Interviewer: The target is a bacteriophage T5 Orf172 DNA-binding domain-containing protein: MTTIGYVYALENKSFPGYIKIGQTAHLSQRLKQFNDTGIPDSRPTLLLFALKITNFKRAERLLHIALADKRDSLSKEYFKASYNQVKSAFDLLLFNDPNAEFVKPNAYNAKVTGIDQPNVIRKIGQRPNRNFHYLSIPIGAKLQFKDDPKIEVTVLDGKNQVLCRCGNLHTLSRAAICCYDYRHNLSGEQSGRDRNGFAWFSYHHILLKDVKPVVNAEL

The starting design is a 66-residue minibinder: MKISSKDKFIISFYKSKLESLSIKFKILAYMASSSDDPKEIDNLASQMYKISEQMRIARKKIKKYQ

Backbone model:
């Protein structure tokens, strides 16, 4: 019997920096099992992403082999790997399997947390925020707007503050909204979308979201 | 050697890219070694070649700024 199953990546904030990579025929049931701990007030184990795929045991084996040098020796099922490293591996599997499908994690996470608000669920599973210090971007650096590099902002601190093109001090995300509205002749009311500033600016022709943050050695 | 903030930014990007490319290369290599379909093997080899060239470029960039 050929059955469809899942290969998945999980996170629990009790184990920061670790991603669990596994497989299952029944993703909802498996995720519930990870969260039926019997321990009051325990932090939830959340789905980061998964693929629905027919050869899901092989898919897990491929991921475990490729990430073997990042596998934790004590837990054996957890990998000290970045979100981007694991995500790019899952994307490769998706690219090479025409029957594979990306699984939207928010619906699964809502069932185990009781929270039916995708933005809240996303924040619970959110990785550490980027900042200019961890990206090695110095104060005074000029950042270029993604779709129009003539539009620049100037870095003011190590976190997220910039001098925007409009002359105001903004967070990088606020600056992304401002620069977008300027480029497209929009009023602020028309641009109501959230914009991740690190997805909308580049430094030396490299989009900031594509750079791995410098890890603090003390951790 | 002294490494500027600009150089650290560029080095960090290419080191992260190199790690991701290495993982992808391992997956492709294993898939190719376990396939018996000549068309699939050719496609996987093409992907591996492209990954290998990106890895070479990334290593060259890292070396240039170190």
């Amino acid at each position: 019997m050929t059955t469809i199953g899942y290969v998945y990546a999980l996170e629990n904030k009790s184990f920061p920096g670790y991603i669990k990579i596994g497989q299952t025929a029944h993703l909802s049931q498996r995720l519930k099992q990870f969260n039926d701990t019997g321990i009051p007030d325990s932090r939830p184990t959340l789905l980061l992403f998964a693929l629905k795929i027919t050869n899901f045991k092989r898919a897990e084996r491929l991921l475990h082999i490729a990430l073997a040098d990042k596998r934790d020796s004590l837990s054996k099922e957890y990998f000290k790997a970045s979100y981007n490293q694991v995500k790019s591996a899952f994307d490769l599997l998706l690219f090479n399997d025409p029957n594979a499908e990306f699984v939207k994690p928010n619906a699964y996470n809502a069932k185990v947390t009781g929270i039916d608000q995708p933005n809240v669920i996303r924040k619970i599973g959110q990785r550490p925020n980027r900042n200019f210090h961890y990206l090695s971007i110095p104060i005074g650096a000029k950042l270029q707007f993604k779709d129009d590099p003539k539009i620049e902002v100037t870095v003011l601190d190590g976190k997220n503050q910039v001098l925007c093109r409009c002359g105001n001090l903004h967070t990088l995300s606020r600056a992304a909204i401002c620069c977008y509205d300027y480029r497209h002749n929009l009023s602020g009311e028309q641009s109501g979308r959230d914009r991740n500033g690190f997805a909308w600016f580049s430094y030396h022709h490299i989009l900031l979201k594509d750079v791995k943050p410098v890890v603090n050695a003390e951790l | 050697m002294k490494i500027s903030s600009k150089d650290k930014f560029i080095i960090s990007f290419y080191k992260s890219k190199l790690e991701s490319l290495s993982i992808k290369f391992k997956i492709l290599a294993y898939m190719a070694s376990s396939s018996d379909d000549p068309k699939e093997i050719d496609n996987l080899a093409s992907q591996m070649y492209k990954i290998s060239e990106q890895m070479r470029i990334a290593r060259k960039k890292i070396k240039k700024y170190q």

How does it sit?

Designer: Its first helix lies along the target. Binder Phe9 and Phe13 meet a hydrophobic patch around target Ile206, while binder Ile23, Ile27, Leu28 and Met31 cover a helical surface including target Leu62, Ala66, Leu67 and Leu92. From the second helix, Gln47 hydrogen-bonds to target Asn96. All structures and binding effects here are computed, not measured.

Interviewer: What do Ile10Leu and Ser34Glu do to the binder?

Designer: Predicted binding is improved, making this mutant the current lead. Ser34 hydrogen-bonds to target Arg58, whereas Glu34 forms salt bridges with both Arg58 and Arg61. Position 10 goes from no steady contact to grazing target His204 and Ile206. Charge pairing is a plausible explanation, though neither mutation is isolated.

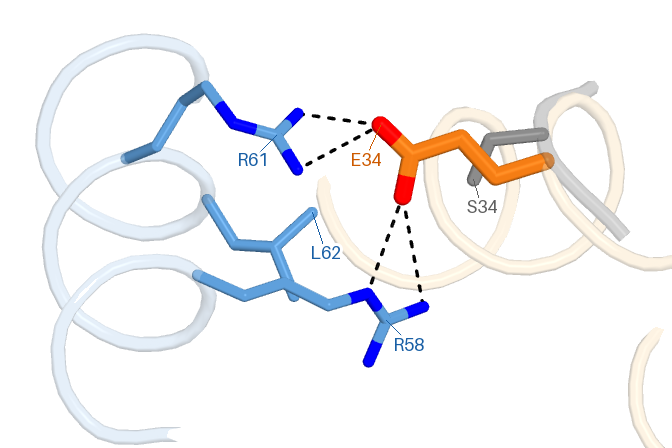
Ser34Glu near target Arg58, Arg61 and Leu62, with the old side chain gray, the new one orange and target residues blue. In every panel, a dashed line is a polar contact in that particular model; the discussion ignores those that don't recur across predictions.

Interviewer: And Ile23Thr with Glu34Arg?

Designer: That scores far below the current lead. The mutant has no reliable pose, so its contacts are unknown. Threonine may cover target Leu67 less well than isoleucine, and arginine could be repelled by the target arginines that pair with Glu34.

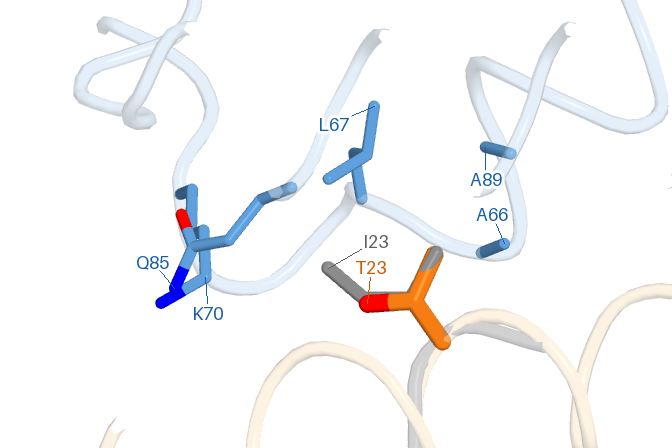
Ile23Thr laid onto the earlier pose, near target Leu67 and Gln85.

Interviewer: What about Ile23Glu and Tyr30Trp?

Designer: Predicted affinity is much lower, again without a dependable pose. Glutamate would put a charge beside hydrophobic target Leu67, and tryptophan would add bulk where Tyr30 meets target Ile65. Either could be responsible.

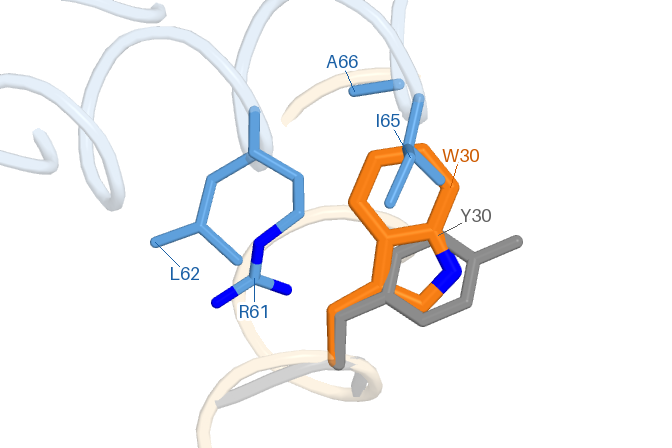
Tyr30Trp laid onto the earlier pose, near target Leu62 and Ile65.

Interviewer: How do Ser20Leu and Met31Gln fare?

Designer: The predicted effect is strongly negative, and the binder's placement is uncertain. Ser20 only brushes target Gln85 and Ser88, while Met31 rests against target Leu62 and Asn96. Leucine might crowd the interface, or polar glutamine might replace methionine's packing poorly.

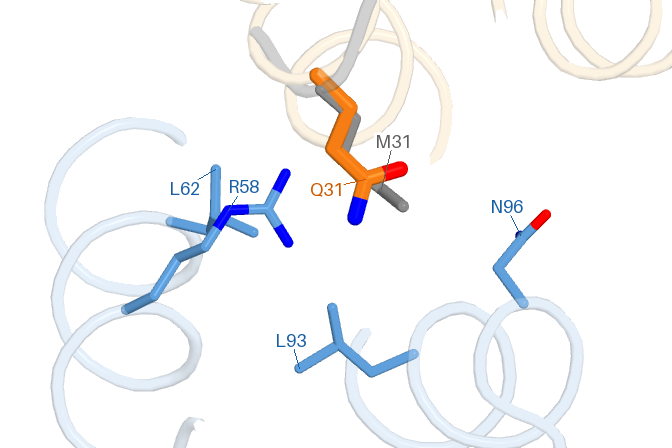
Met31Gln laid onto the earlier pose, near target Leu62 and Asn96.

Interviewer: What happens with Tyr30Gln?

Designer: It scores above the current lead and takes its place. Tyrosine touches target Ile65, while glutamine reaches both Ile65 and Leu62. A slimmer, flexible side chain seems to fit this helical surface better.

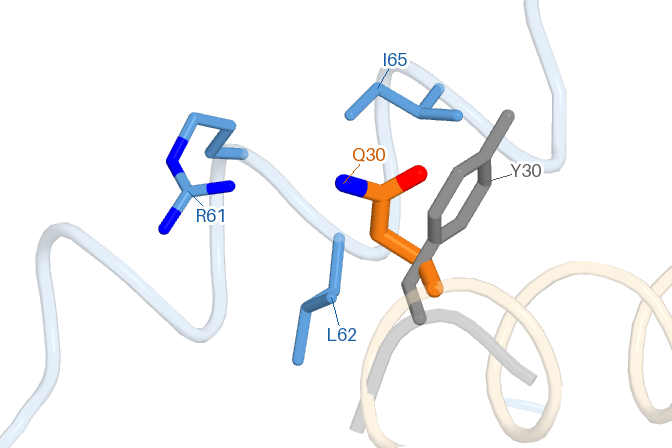
Tyr30Gln beside target Arg61, Leu62 and Ile65.

Interviewer: And Glu19Ala with Ile23Val?

Designer: Predicted binding is greatly reduced. Glu19's salt bridge to target Lys70 and hydrogen bond to Gln85 give way to simple packing against Gln85. Val23 keeps target Leu67 but loses Gln85. Trimming both neighbours may loosen this region, but the pair cannot show what each costs.

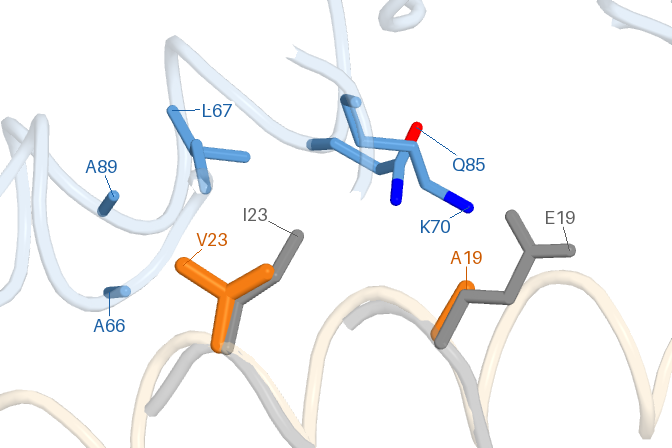
Ile23Val and Glu19Ala near target Leu67, Lys70 and Gln85.

Interviewer: What about Lys17Arg and Lys24Val?

Designer: Predicted affinity is higher, and this becomes the current lead. Lys17 has no steady partner, but Arg17 forms a salt bridge with target Glu218. Val24 keeps lysine's contacts with target Ser88 and Leu92. Binder Ser20 and Leu21 also gain target Val214, and Gln47 gains target Leu219, although Phe9 loses target Val211. Together, the mutations may help the target's C-terminal stretch settle against the binder.

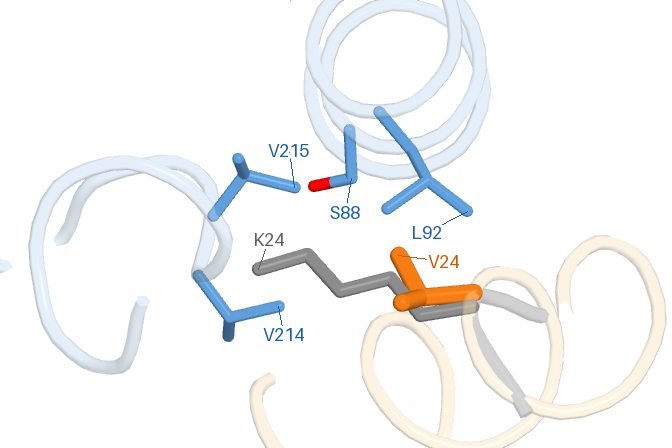
Lys24Val among target Ser88, Leu92, Val214 and Val215.

Interviewer: How does Met31Phe do?

Designer: It scores below the current lead. The ring keeps target Leu62 and adds Arg58 and Leu93, but loses Asn96. Methionine's flexibility may suit this spot better than a rigid ring, despite the new contacts.

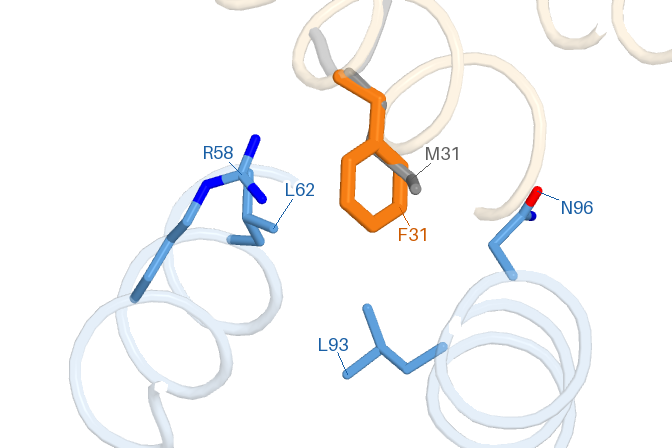
Met31Phe among target Arg58, Leu62, Leu93 and Asn96.

Interviewer: And Ile23Phe with Ile27Val?

Designer: Predicted affinity is far lower. Phe23 adds target Ala66 and Ala89 to Leu67 and Gln85, while Val27 loses those same alanines and keeps only target Leu92. Binder Ser20 and Leu21 slip from target Val214 to Val215. Bulk at one position apparently cannot replace bulk a helical turn away, though either mutation could dominate.

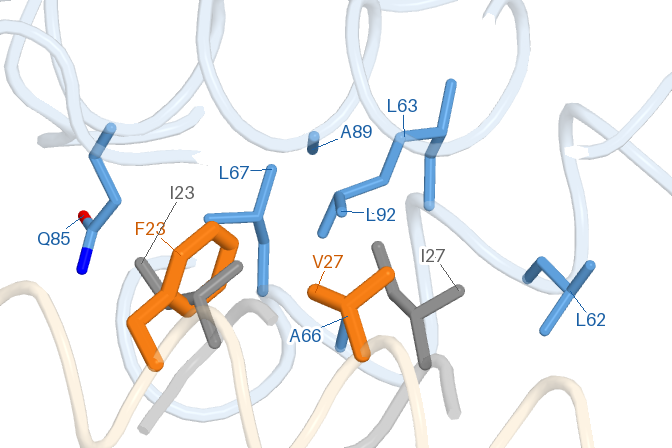
Ile23Phe and Ile27Val near target Ala66, Leu67, Ala89 and Leu92.

Interviewer: What do Leu21Phe and Leu28Arg give?

Designer: A large negative predicted effect, with no trustworthy pose. In the current lead, these leucines touch target Val214 and Leu92, respectively. A larger ring or a new charge could disrupt those hydrophobic contacts.

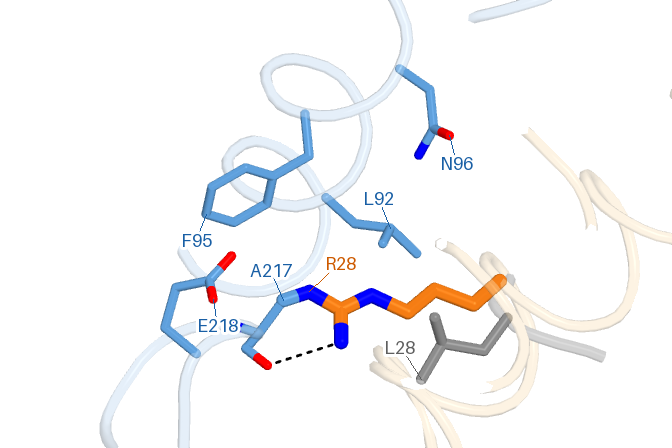
Leu28Arg near target Leu92, Phe95 and Asn96.

Interviewer: What about Ser5Tyr and Ser20Tyr?

Designer: The mutant scores far below the current lead. Position 5 trades a faint touch on target Tyr203 for packing against Pro138. Position 20 leaves target Val214 for Asn84, Gln85, Val211 and Pro213, while binder Gln47 and Gln54 lose target Leu219 and Glu218, respectively. The ring at 20 may displace the target's C-terminal stretch, but its effect is not isolated.

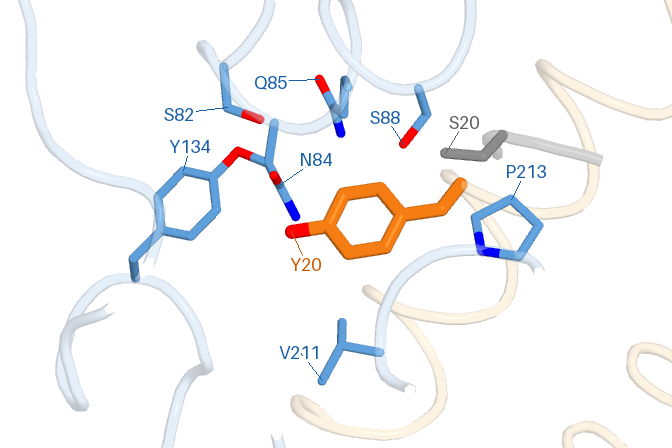
Ser20Tyr near target Asn84, Gln85, Val211 and Pro213.

Interviewer: And Ser5Lys with Phe9Ile?

Designer: Predicted binding is essentially unchanged, so the current lead stays. Lys5 has no steady partner, losing serine's light touch on target Tyr203. Position 9 moves from target Ile137 and Tyr203 to Gly140 and Ala141. These target loops seem to accept alternative packing.

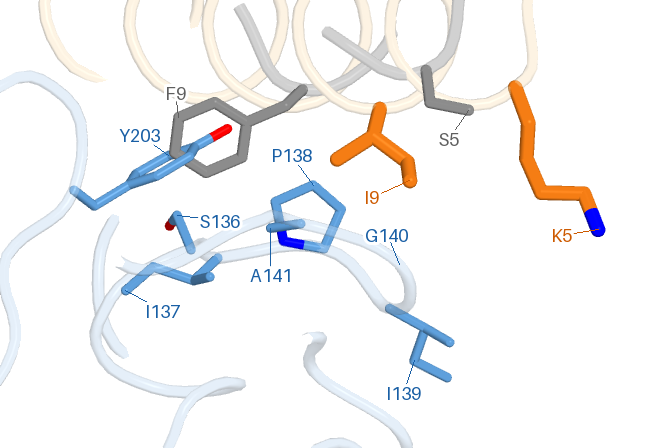
Phe9Ile and Ser5Lys near target Ile137, Gly140, Ala141 and Tyr203.

Interviewer: What does Glu19Ala do alone?

Designer: The predicted effect is about neutral, and it is not kept. A hydrogen bond to target Gln85 becomes a packing contact, suggesting that this bond is dispensable. In the current lead, Glu19 already lacks the salt bridge to target Lys70.

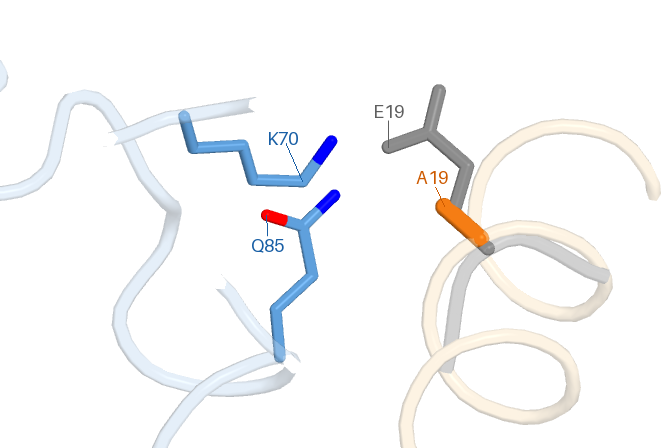
Glu19Ala beside target Lys70 and Gln85.

Interviewer: How about Phe9Leu with Ile23Val?

Designer: It scores about level with the current lead, which stays. Position 9 swaps target Ile137 and Tyr203 for His205, and Val23 keeps target Leu67 but loses Gln85. Binder Arg17 exchanges its salt bridge for a hydrogen bond to the backbone of target Lys212, and Ser20 bonds to the backbone of target Gln85. These gains may offset the losses.

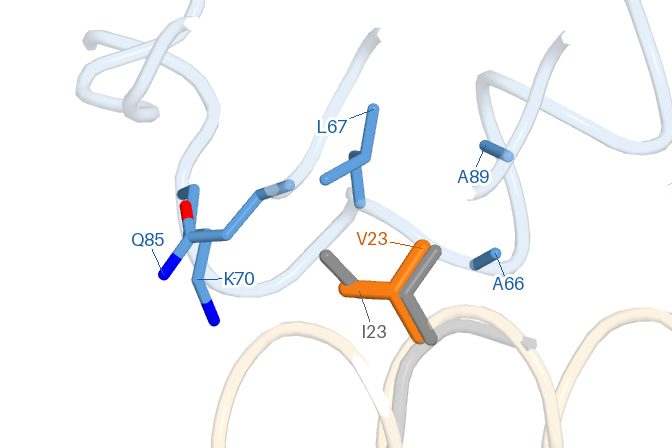
Ile23Val near target Ala66, Leu67 and Gln85.

Interviewer: What do Gln47Tyr and Gln54Glu do on the second helix?

Designer: Predicted binding is reduced. Tyr47 keeps target Leu219 but gives up glutamine's packing against target Phe95 and its hydrogen bond to target Asn96. Gln54 touches target Glu218, whereas Glu54 has no steady partner, perhaps because the like charges repel. Binder Arg17 also loses its salt bridge to Glu218, and binder Lys50 and Ile51 come away from target Leu219. Either mutation could account for the drop.

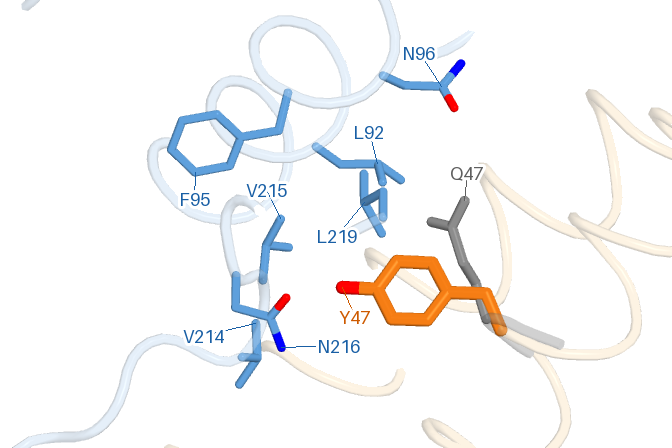
Gln47Tyr near target Phe95, Asn96 and Leu219.

Interviewer: And Ile23Val alone?

Designer: Predicted affinity is about the same, so it is not carried forward. Here valine keeps both target Leu67 and Gln85. Glu19Ala and Ile23Val are thus each tolerated, although together they score far lower. Their losses may compound, but the single mutants also carry Arg17 and Val24, which could cushion them.

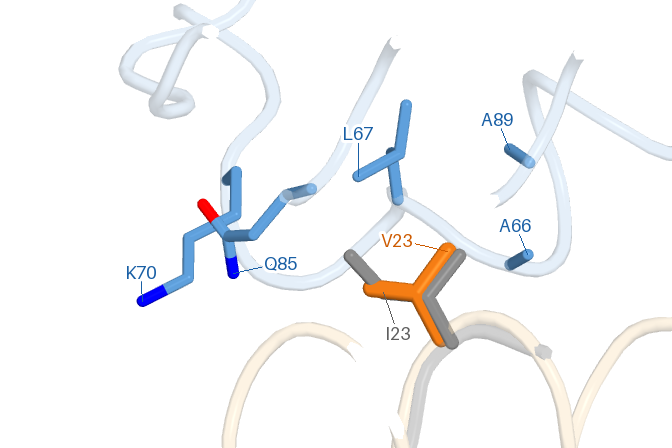
Ile23Val beside target Leu67, Gln85 and Ala89.

Interviewer: Which design is best overall?

Designer: The one carrying Ile10Leu, Lys17Arg, Lys24Val, Tyr30Gln and Ser34Glu. It scores far above the starting design, and its interface is predicted with confidence. Its sequence is: MKISSKDKFLISFYKSRLESLSIVFKILAQMASESDDPKEIDNLASQMYKISEQMRIARKKIKKYQ

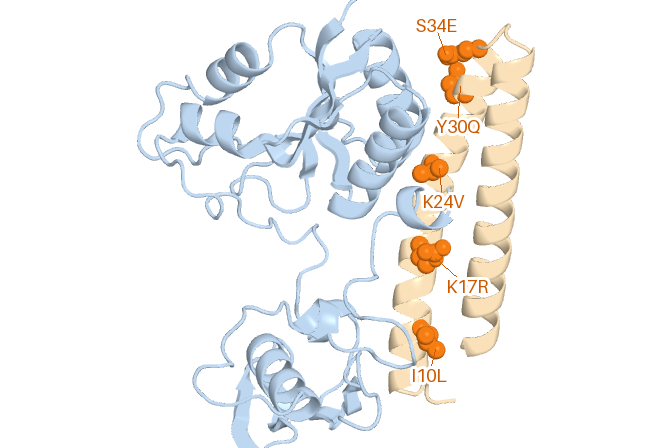
The whole final complex, with the target pale blue, the binder pale orange and the side chains that differ from the start as orange spheres.

Interviewer: So what does this target want from a binder?

Designer: The predictions favor a helix with medium-sized hydrophobic side chains at binder positions 23, 27, 28 and 31, covering target Leu62, Ala66, Leu67 and Leu92. Beside them, glutamine is preferred to tyrosine at 30, and glutamate at 34 pairs with target Arg58 and Arg61. Arginine at 17 and valine at 24 are favored as a pair, with a small residue at 20 and leucine at 21 meeting target Val214. Glutamines at 47 and 54 add support from the second helix. Binder Phe13 covers target Ile206, while position 9 seems to accept several hydrophobic side chains.

They disfavor phenylalanine at 31. Polar or aromatic residues at 23, bulk at 20 or 21, a shorter side chain at 27, arginine at 28 or 34, and an acid at 54 also look best avoided, though each appears only alongside another mutation.